Student: Which surface does the binder cover on this target, the divalent-cation tolerance protein CutA from a Myxococcales bacterium?

The target sequence is MRIILSTHPTENAHSFAEQLVNEGLAGCIQVQERATSIYRWQGATHREVESLLTIKTPTEMVSKLRTRFLELHPYEVPEFLPLSVDETLANQTYLDWLRGLDSNTG

The starting antibody Fv is VH: EVQLVESGGGLVQPGGSLRLSCAASGYTLTIGKVNWVRQAPGKGLEWVGWILVSFDFATYAADFKRRFTFSLDTSKSTAYLQMNSLRAEDTAVYYCAKRPDSPKSFYQYFDVWGQGTLVTVSS VL: DIQMTQSPSSLSASVGDRVTITCSASQDIKKHLNWYQQKPGKAPKVLIYFADKLQSGVPSRFSGSGSGTDFTLTISSLQPEDFATYYCQQSFSLPWTFGQGTKVEIK

Computed backbone of the complex, before any changes:
Amino acid sequence: MRIILSTHPTENAHSFAEQLVNEGLAGCIQVQERATSIYRWQGATHREVESLLTIKTPTEMVSKLRTRFLELHPYEVPEFLPLSVDETLANQTYLDWLRGLDSNTG
Amino acid sequence: EVQLVESGGGLVQPGGSLRLSCAASGYTLTIGKVNWVRQAPGKGLEWVGWILVSFDFATYAADFKRRFTFSLDTSKSTAYLQMNSLRAEDTAVYYCAKRPDSPKSFYQYFDVWGQGTLVTVSS
Amino acid sequence: DIQMTQSPSSLSASVGDRVTITCSASQDIKKHLNWYQQKPGKAPKVLIYFADKLQSGVPSRFSGSGSGTDFTLTISSLQPEDFATYYCQQSFSLPWTFGQGTKVEIK
């Protein structure tokens, strides 16, 4: 399991997240609107409002997810920060659901 | 002042290869998406693809994926388009184009274009 | 792929006329629609981005409108330098696609 920290312009953040989930590249994406990013660019401090994405996906999917993410993402320096999950301390039922192992037979 | 200058166009036979250059001046090519757009004589505009400089990652329109390759030489602020297995329908003026410089650009439009370089594929 | 259809393909107009060009997308592209002007032998030049935002340095006689599938470029009072071909372009989904163009000619 990987958690990918990312951001996206708010207008299309939901559509971007839905597309990745519908293509089977992530089990869940949480979208938090109105995150303020403060950063330096060309000698100045910038303040931008954007959406924060928390993308949850199986480790084996990360490479395919990254490829599709980079195809779709509007930014010139897109944030794609994979984090490891300590699966031994995680809720195993939740991880199984993210992998699709808890899928209903009906 | 940001400028893009294409070069490397010319006459080539079908099945041949040609490499186009897109040289950037007035800024250092360290971020952004360098786009390639072509226009057949008397025809409209067609997006070929782009290369994302920050990740050295290329995306192509489906028709070009197998025959065209984008690359970068950031030390020369130059992007390249390698065209292989050229066909008569590849005859066009080839432009490179880019968006305004910003790490977090929401708007996807081309405000800087080169003058274009003509590629003619003919026997 | 998202198909972009412009109307009309060409038009003749006089200096001072109000000109309207339309662009239709084959699916909802929200406001991700740009307008370019191209003169013979020259590269395209962006006029309008994000459906209705005027590019810096472009005269205010140019305006854009629309959302979803239907978009309009308007020239409120045509000037001699406005005789050119105009293209719409969607930037909602790859591959990015252009309309076939609208040639504006002197009457």

Tutor: It covers a helix, a neighbouring loop and adjacent strands, with aromatic and acidic side chains. Structures and outcomes here are computed, not measured. Numbering runs sequentially along each chain, without an antibody scheme.

Student: Heavy-chain Pro103 touches target Tyr39, Trp41 and Val77, with backbone hydrogen bonds to Glu76 and Val77. How does p.Pro103Phe rank against the starting design?

Tutor: They look equivalent in the prediction, so the parent, our best design so far, stays. Phenylalanine keeps the packing but loses the backbone bonds.

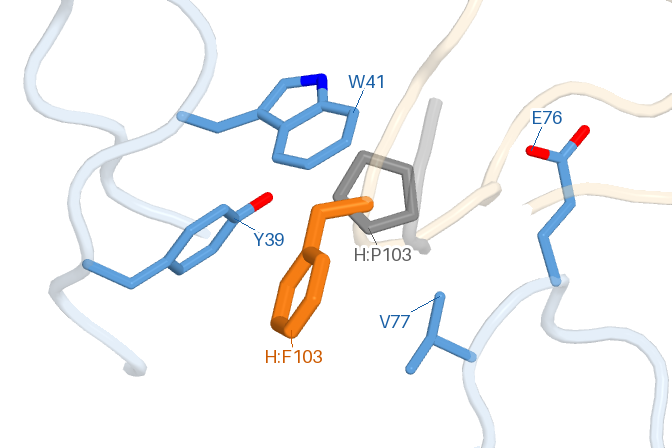
Heavy-chain p.Pro103Phe near target Tyr39, Trp41, Glu76 and Val77, with old side chains gray, new ones orange and target residues blue. Each close-up shows one of several predicted models, with close polar atoms joined by dashes; a bond that most other predictions lack is treated as absent in the text.

Student: Heavy-chain Lys33 bonds to the backbone of target His73 and Pro74; heavy-chain Phe106 touches Pro9 and Glu11. Does p.Lys33Arg+p.Phe106Asp preserve, improve or reduce binding?

Tutor: Predicted binding improves, making this the parent. Arg33 bonds to the target's His73 and Tyr75 backbone and forms a salt bridge with Glu76. That may outweigh placing Asp106 near the target's like-charged Glu11, though neither mutation is tested alone.

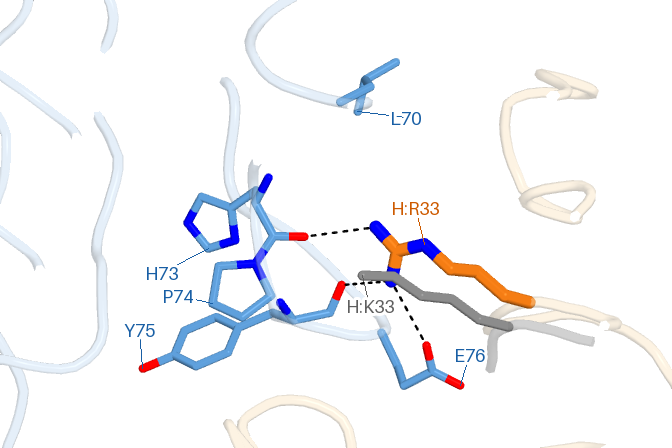
Heavy-chain p.Lys33Arg near target His73, Tyr75 and Glu76.

Student: Heavy-chain Ser54 has no steady contact, Phe55 touches target Arg66, Leu70 and Pro78, and Phe57 touches Thr67, Leu70 and Glu71. What does p.Ser54Asp+p.Phe55Leu+p.Phe57Lys do?

Tutor: It boosts predicted binding and is carried forward. The pose shifts: Asp54 pairs with target Arg66, Lys57 pairs with Glu71, and Leu55 lies against the helix between them. Matching both charges plausibly helps.

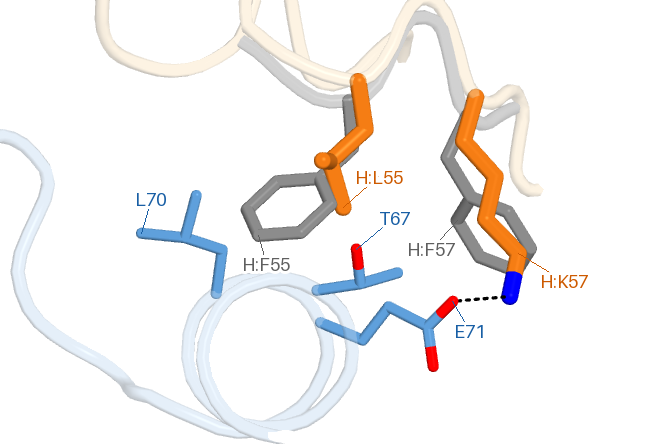
Heavy-chain p.Phe55Leu+p.Phe57Lys near target Thr67, Leu70 and Glu71, with the old binder laid onto the new pose.

Student: Heavy-chain Pro100 now rests on target Trp41. Can I order p.Pro100Ile without losing binding?

Tutor: No, predicted binding drops. Isoleucine still meets Trp41, but heavy-chain Arg99 loses target Pro74 and Glu76. Proline's rigidity may help position that neighbour.

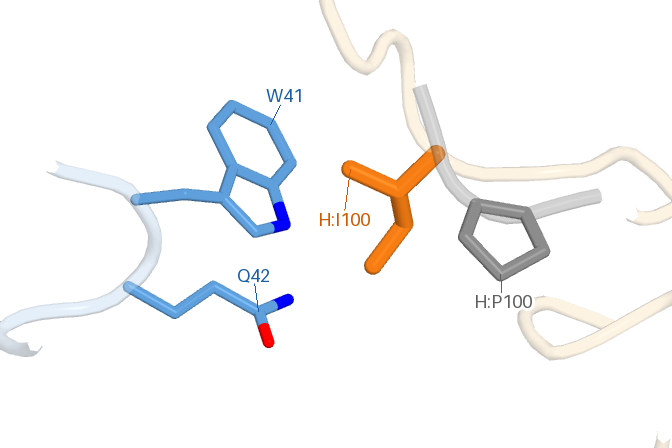
Heavy-chain p.Pro100Ile near target Trp41 and Gln42.

Student: Heavy-chain Asp101 only grazes target Trp41, Glu76 and Val77. Would p.Asp101Phe strengthen predicted binding?

Tutor: Yes, in the model, and it becomes the parent. The Phe101 backbone bonds to target Trp41. Removing a negative charge near Glu76 may also help.

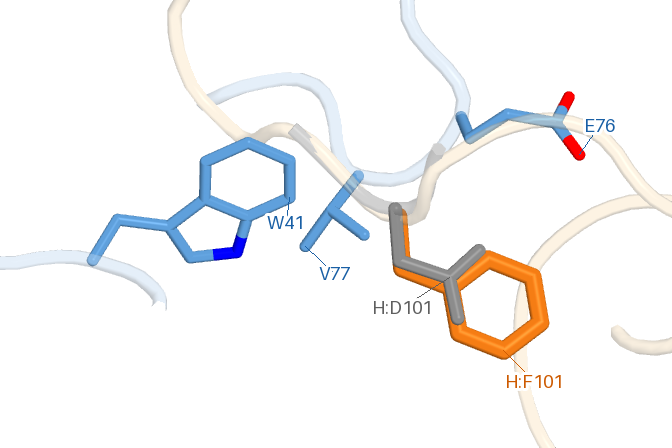
Heavy-chain p.Asp101Phe near target Trp41, Glu76 and Val77.

Student: Heavy-chain Asp54 and Lys57 pair with target Arg66 and Glu71, and heavy-chain Pro100 touches Trp41. Is p.Asp54Ser+p.Lys57Phe+p.Pro100Thr predicted to bind less well than the parent?

Tutor: Yes, much weaker binding is predicted. Phe57 still touches target Glu71, but both salt bridges vanish and Thr100 hardly reaches Trp41. The lost charge pairs are likely contributors.

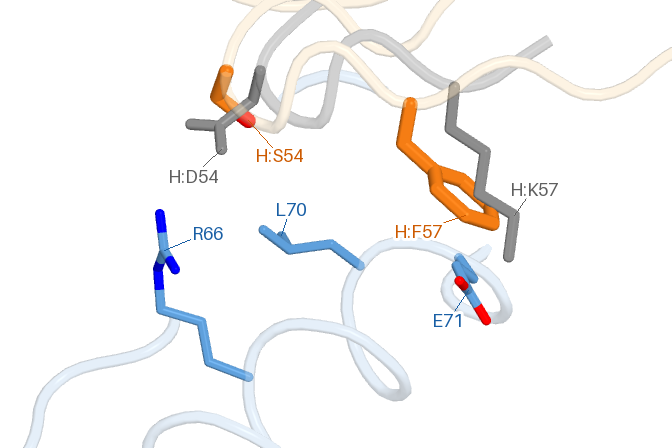
Heavy-chain p.Asp54Ser+p.Lys57Phe near target Arg66, Leu70 and Glu71.

Student: Heavy-chain Thr30 has no steady contact, Ser102 touches target Trp41 and bonds to Val77's backbone, and Ser105 skims Tyr39, Glu48 and Tyr75. Rank p.Thr30Asn+p.Ser102Glu+p.Ser105Thr against the parent.

Tutor: The candidate appears stronger in the prediction and takes over. Glu102 hydrogen-bonds to target Tyr39 and His46, Thr105 meets Glu48, and Asn30 makes no lasting contact. Glutamate's longer reach may repay its proximity to the acidic Glu48, but the credit cannot be divided.

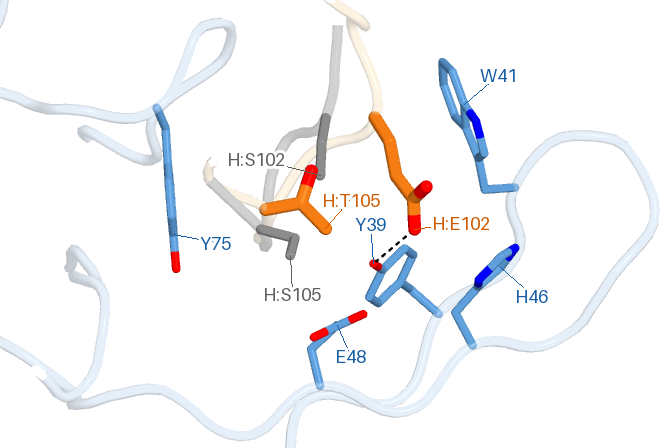
Heavy-chain p.Ser102Glu+p.Ser105Thr near target Tyr39, Trp41, His46 and Glu48.

Student: Heavy-chain Arg99 bonds to target Pro74's backbone and pairs with Glu76. Is binding preserved, improved or reduced by p.Arg99Ser?

Tutor: Reduced, by prediction. Serine merely touches Glu76. Heavy-chain Gln108 picks up hydrogen bonds to both target residues, but apparently cannot replace the positive charge.

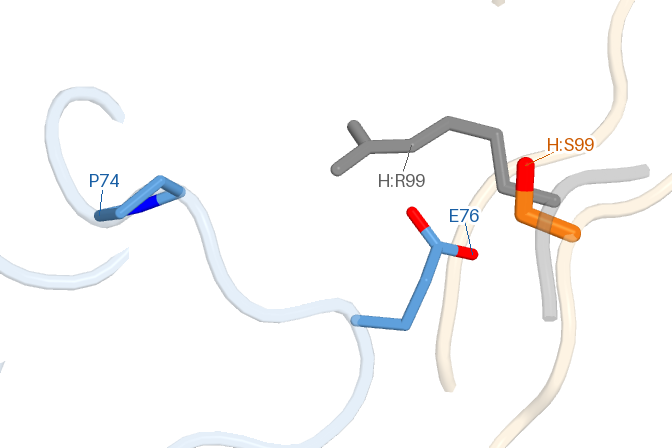
Heavy-chain p.Arg99Ser near target Pro74 and Glu76.

Student: Heavy-chain Leu55 sits against target Thr67 and Leu70. How does p.Leu55Tyr change binding?

Tutor: It erodes predicted binding badly. Tyrosine gains a hydrogen bond to target Arg66, but heavy-chain Asp54 loses Leu70. In this pose, the ring may crowd the helix.

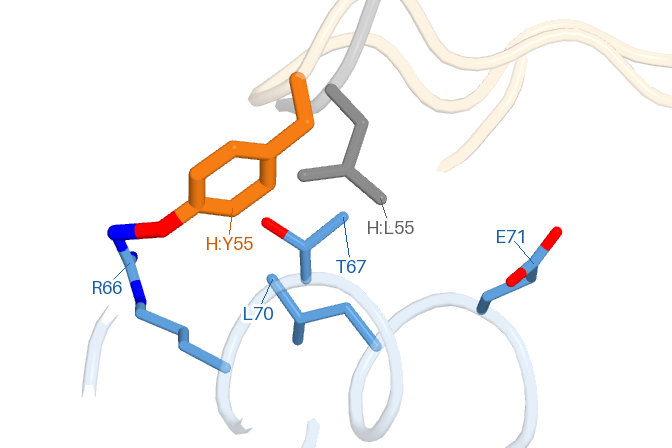
Heavy-chain p.Leu55Tyr near target Arg66, Thr67 and Leu70.

Student: Heavy-chain Gly32 grazes target Glu76, while heavy-chain Thr105 touches Glu48 and Tyr107 barely does. Is p.Gly32Ser+p.Thr105Glu+p.Tyr107Ser safe to order?

Tutor: No, expect a steep drop. Ser32 bonds to target Glu76, but Glu105 and Ser107 make little or no contact, and heavy-chain Glu102 loses its bond to Tyr39. Another acid may suit this acidic surface poorly, though any of the mutations could be responsible.

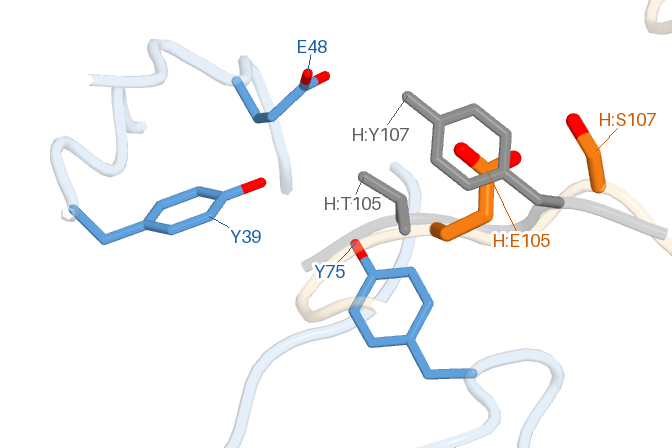
Heavy-chain p.Thr105Glu+p.Tyr107Ser near target Tyr39, Glu48 and Tyr75.

Student: Heavy-chain Arg33 pairs with target Glu76, Leu55 touches Thr67 and Leu70, and Asp106 touches Pro9, Pro74 and Tyr75. Would p.Arg33Tyr+p.Leu55Tyr+p.Asp106Leu be expected to bind more strongly?

Tutor: No, it is predicted to be far weaker. The pose is too uncertain to read contacts from. Tyr55 is already costly alone, and removing Arg33's charge may add to that.

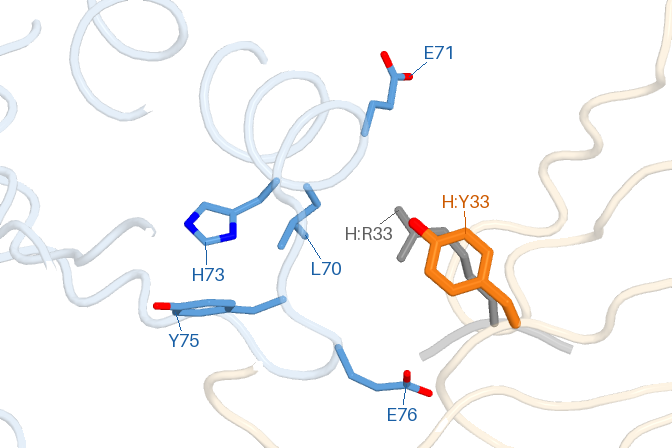
Heavy-chain p.Arg33Tyr near target His73, Tyr75 and Glu76.

Student: Heavy-chain Phe101 now lies against target Glu76. Is p.Phe101Leu expected to bind less well than the parent?

Tutor: No, comparable binding is predicted, and the parent stays. Leucine touches target Glu76 and Val77, suggesting that a nonpolar side chain suffices without a ring.

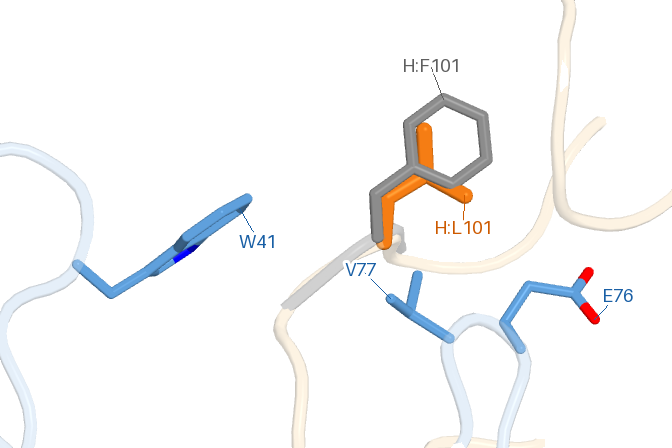
Heavy-chain p.Phe101Leu near target Trp41, Glu76 and Val77.

Student: Heavy-chain Glu102 bonds to target Tyr39 and His46, and heavy-chain Thr105 touches Glu48. Which ranks higher, p.Glu102Val+p.Thr105Ile or the parent?

Tutor: The parent is predicted to bind more strongly. Val102 keeps only target Trp41, and Ile105 moves to Pro9. Nonpolar packing seems a poor exchange for the hydrogen bonds.

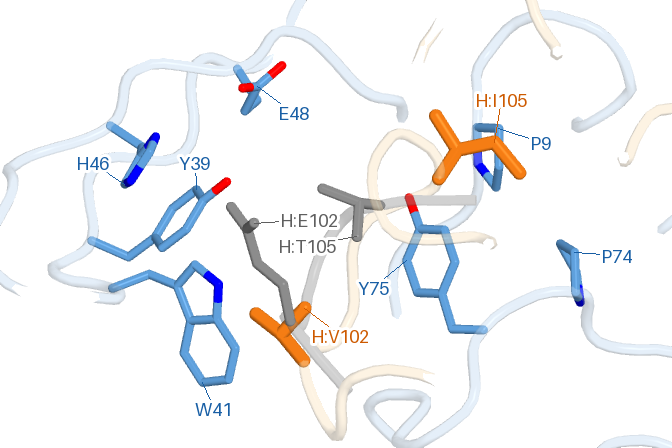
Heavy-chain p.Glu102Val+p.Thr105Ile near target Pro9, Tyr39, Trp41, His46 and Glu48.

Student: Heavy-chain Pro103 touches target Trp41 and bonds through its backbone to Tyr39; heavy-chain Thr105 touches Glu48. Does p.Pro103Ile+p.Thr105Val preserve, improve or reduce binding?

Tutor: Predicted binding is greatly reduced. Ile103 touches target Tyr39, Trp41 and Val77, and Val105 keeps Glu48, but heavy-chain Glu102 loses Tyr39 and Trp41. The binder's loop probably settles differently.

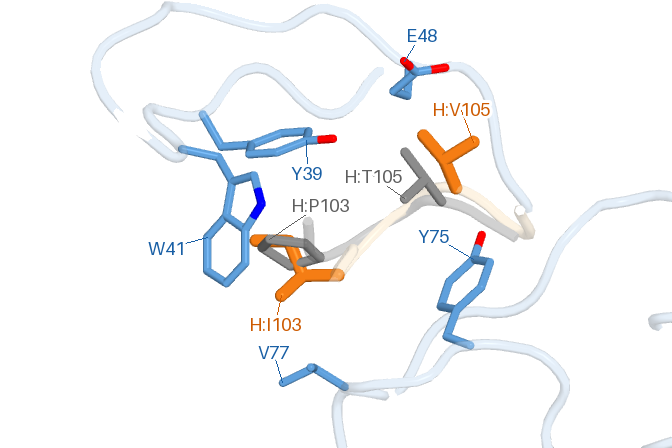
Heavy-chain p.Pro103Ile+p.Thr105Val near target Tyr39, Trp41, Glu48 and Val77.

Student: Heavy-chain Asn30 has no steady contact, Pro103 holds target Tyr39 and Trp41, and Thr105 meets Glu48. What does p.Asn30Ser+p.Pro103Phe+p.Thr105Ser do?

Tutor: It sharply erodes modelled binding. Phe103 touches target Trp41 and Val77, Ser105 leaves Glu48, and heavy-chain Glu102 loses its Tyr39 bond. Phe103 is neutral in the starting design, so either the altered loop tolerates it less or the accompanying mutations are costly.

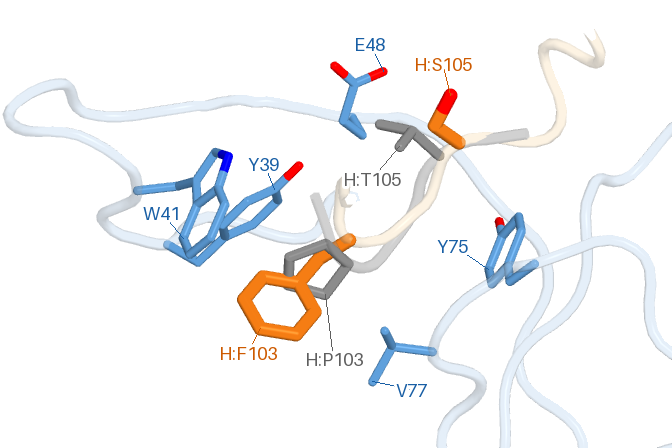
Heavy-chain p.Pro103Phe+p.Thr105Ser near target Tyr39, Trp41, Glu48 and Val77.

Student: Heavy-chain Gly32 only brushes target Glu76. Can I order p.Gly32Ser alone without worry?

Tutor: No, predicted binding falls steeply. Serine bonds to target Glu76's backbone, but heavy-chain Arg33 loses packing there and Asp54 loses its salt bridge to Arg66. Even a small side chain may displace the binder, which could also explain the earlier combination containing Ser32.

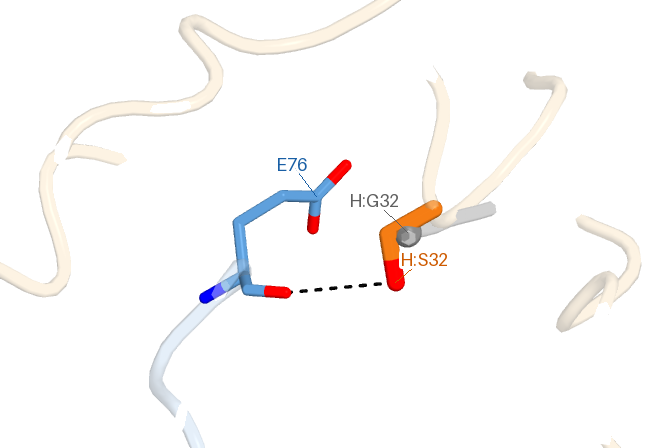
Heavy-chain p.Gly32Ser near target Glu76.

Student: Which design is best overall?

Tutor: The parent last updated by p.Thr30Asn+p.Ser102Glu+p.Ser105Thr. It is predicted to bind far better than the start, with a confident interface and no light-chain mutations.

Its sequence is VH: EVQLVESGGGLVQPGGSLRLSCAASGYTLNIGRVNWVRQAPGKGLEWVGWILVDLDKATYAADFKRRFTFSLDTSKSTAYLQMNSLRAEDTAVYYCAKRPFEPKTDYQYFDVWGQGTLVTVSS VL: DIQMTQSPSSLSASVGDRVTITCSASQDIKKHLNWYQQKPGKAPKVLIYFADKLQSGVPSRFSGSGSGTDFTLTISSLQPEDFATYYCQQSFSLPWTFGQGTKVEIK

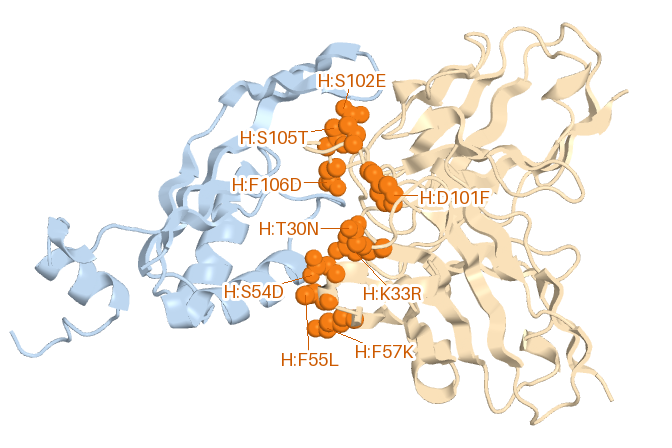
The final complex, with the target pale blue, the binder pale orange and side chains differing from the start as orange spheres.

Student: What does this target want from a binder?

Tutor: The predictions favor matched charges on the heavy chain: Arg33 and Arg99 for target Glu76, Asp54 for Arg66, Lys57 for Glu71, and Lys104, never varied, for Glu50 and Glu79. They favor heavy-chain Leu55 against target Leu70, a nonpolar residue at heavy-chain 101, and Glu102 bonding to target Tyr39 and His46.

They also favor keeping heavy-chain Gly32 and Pro100 and, with less certainty, Pro103 and Thr105. Avoid serine at 32, tyrosine at 55, removing the salt bridges, and gaining one hydrogen bond at the expense of neighbouring contacts.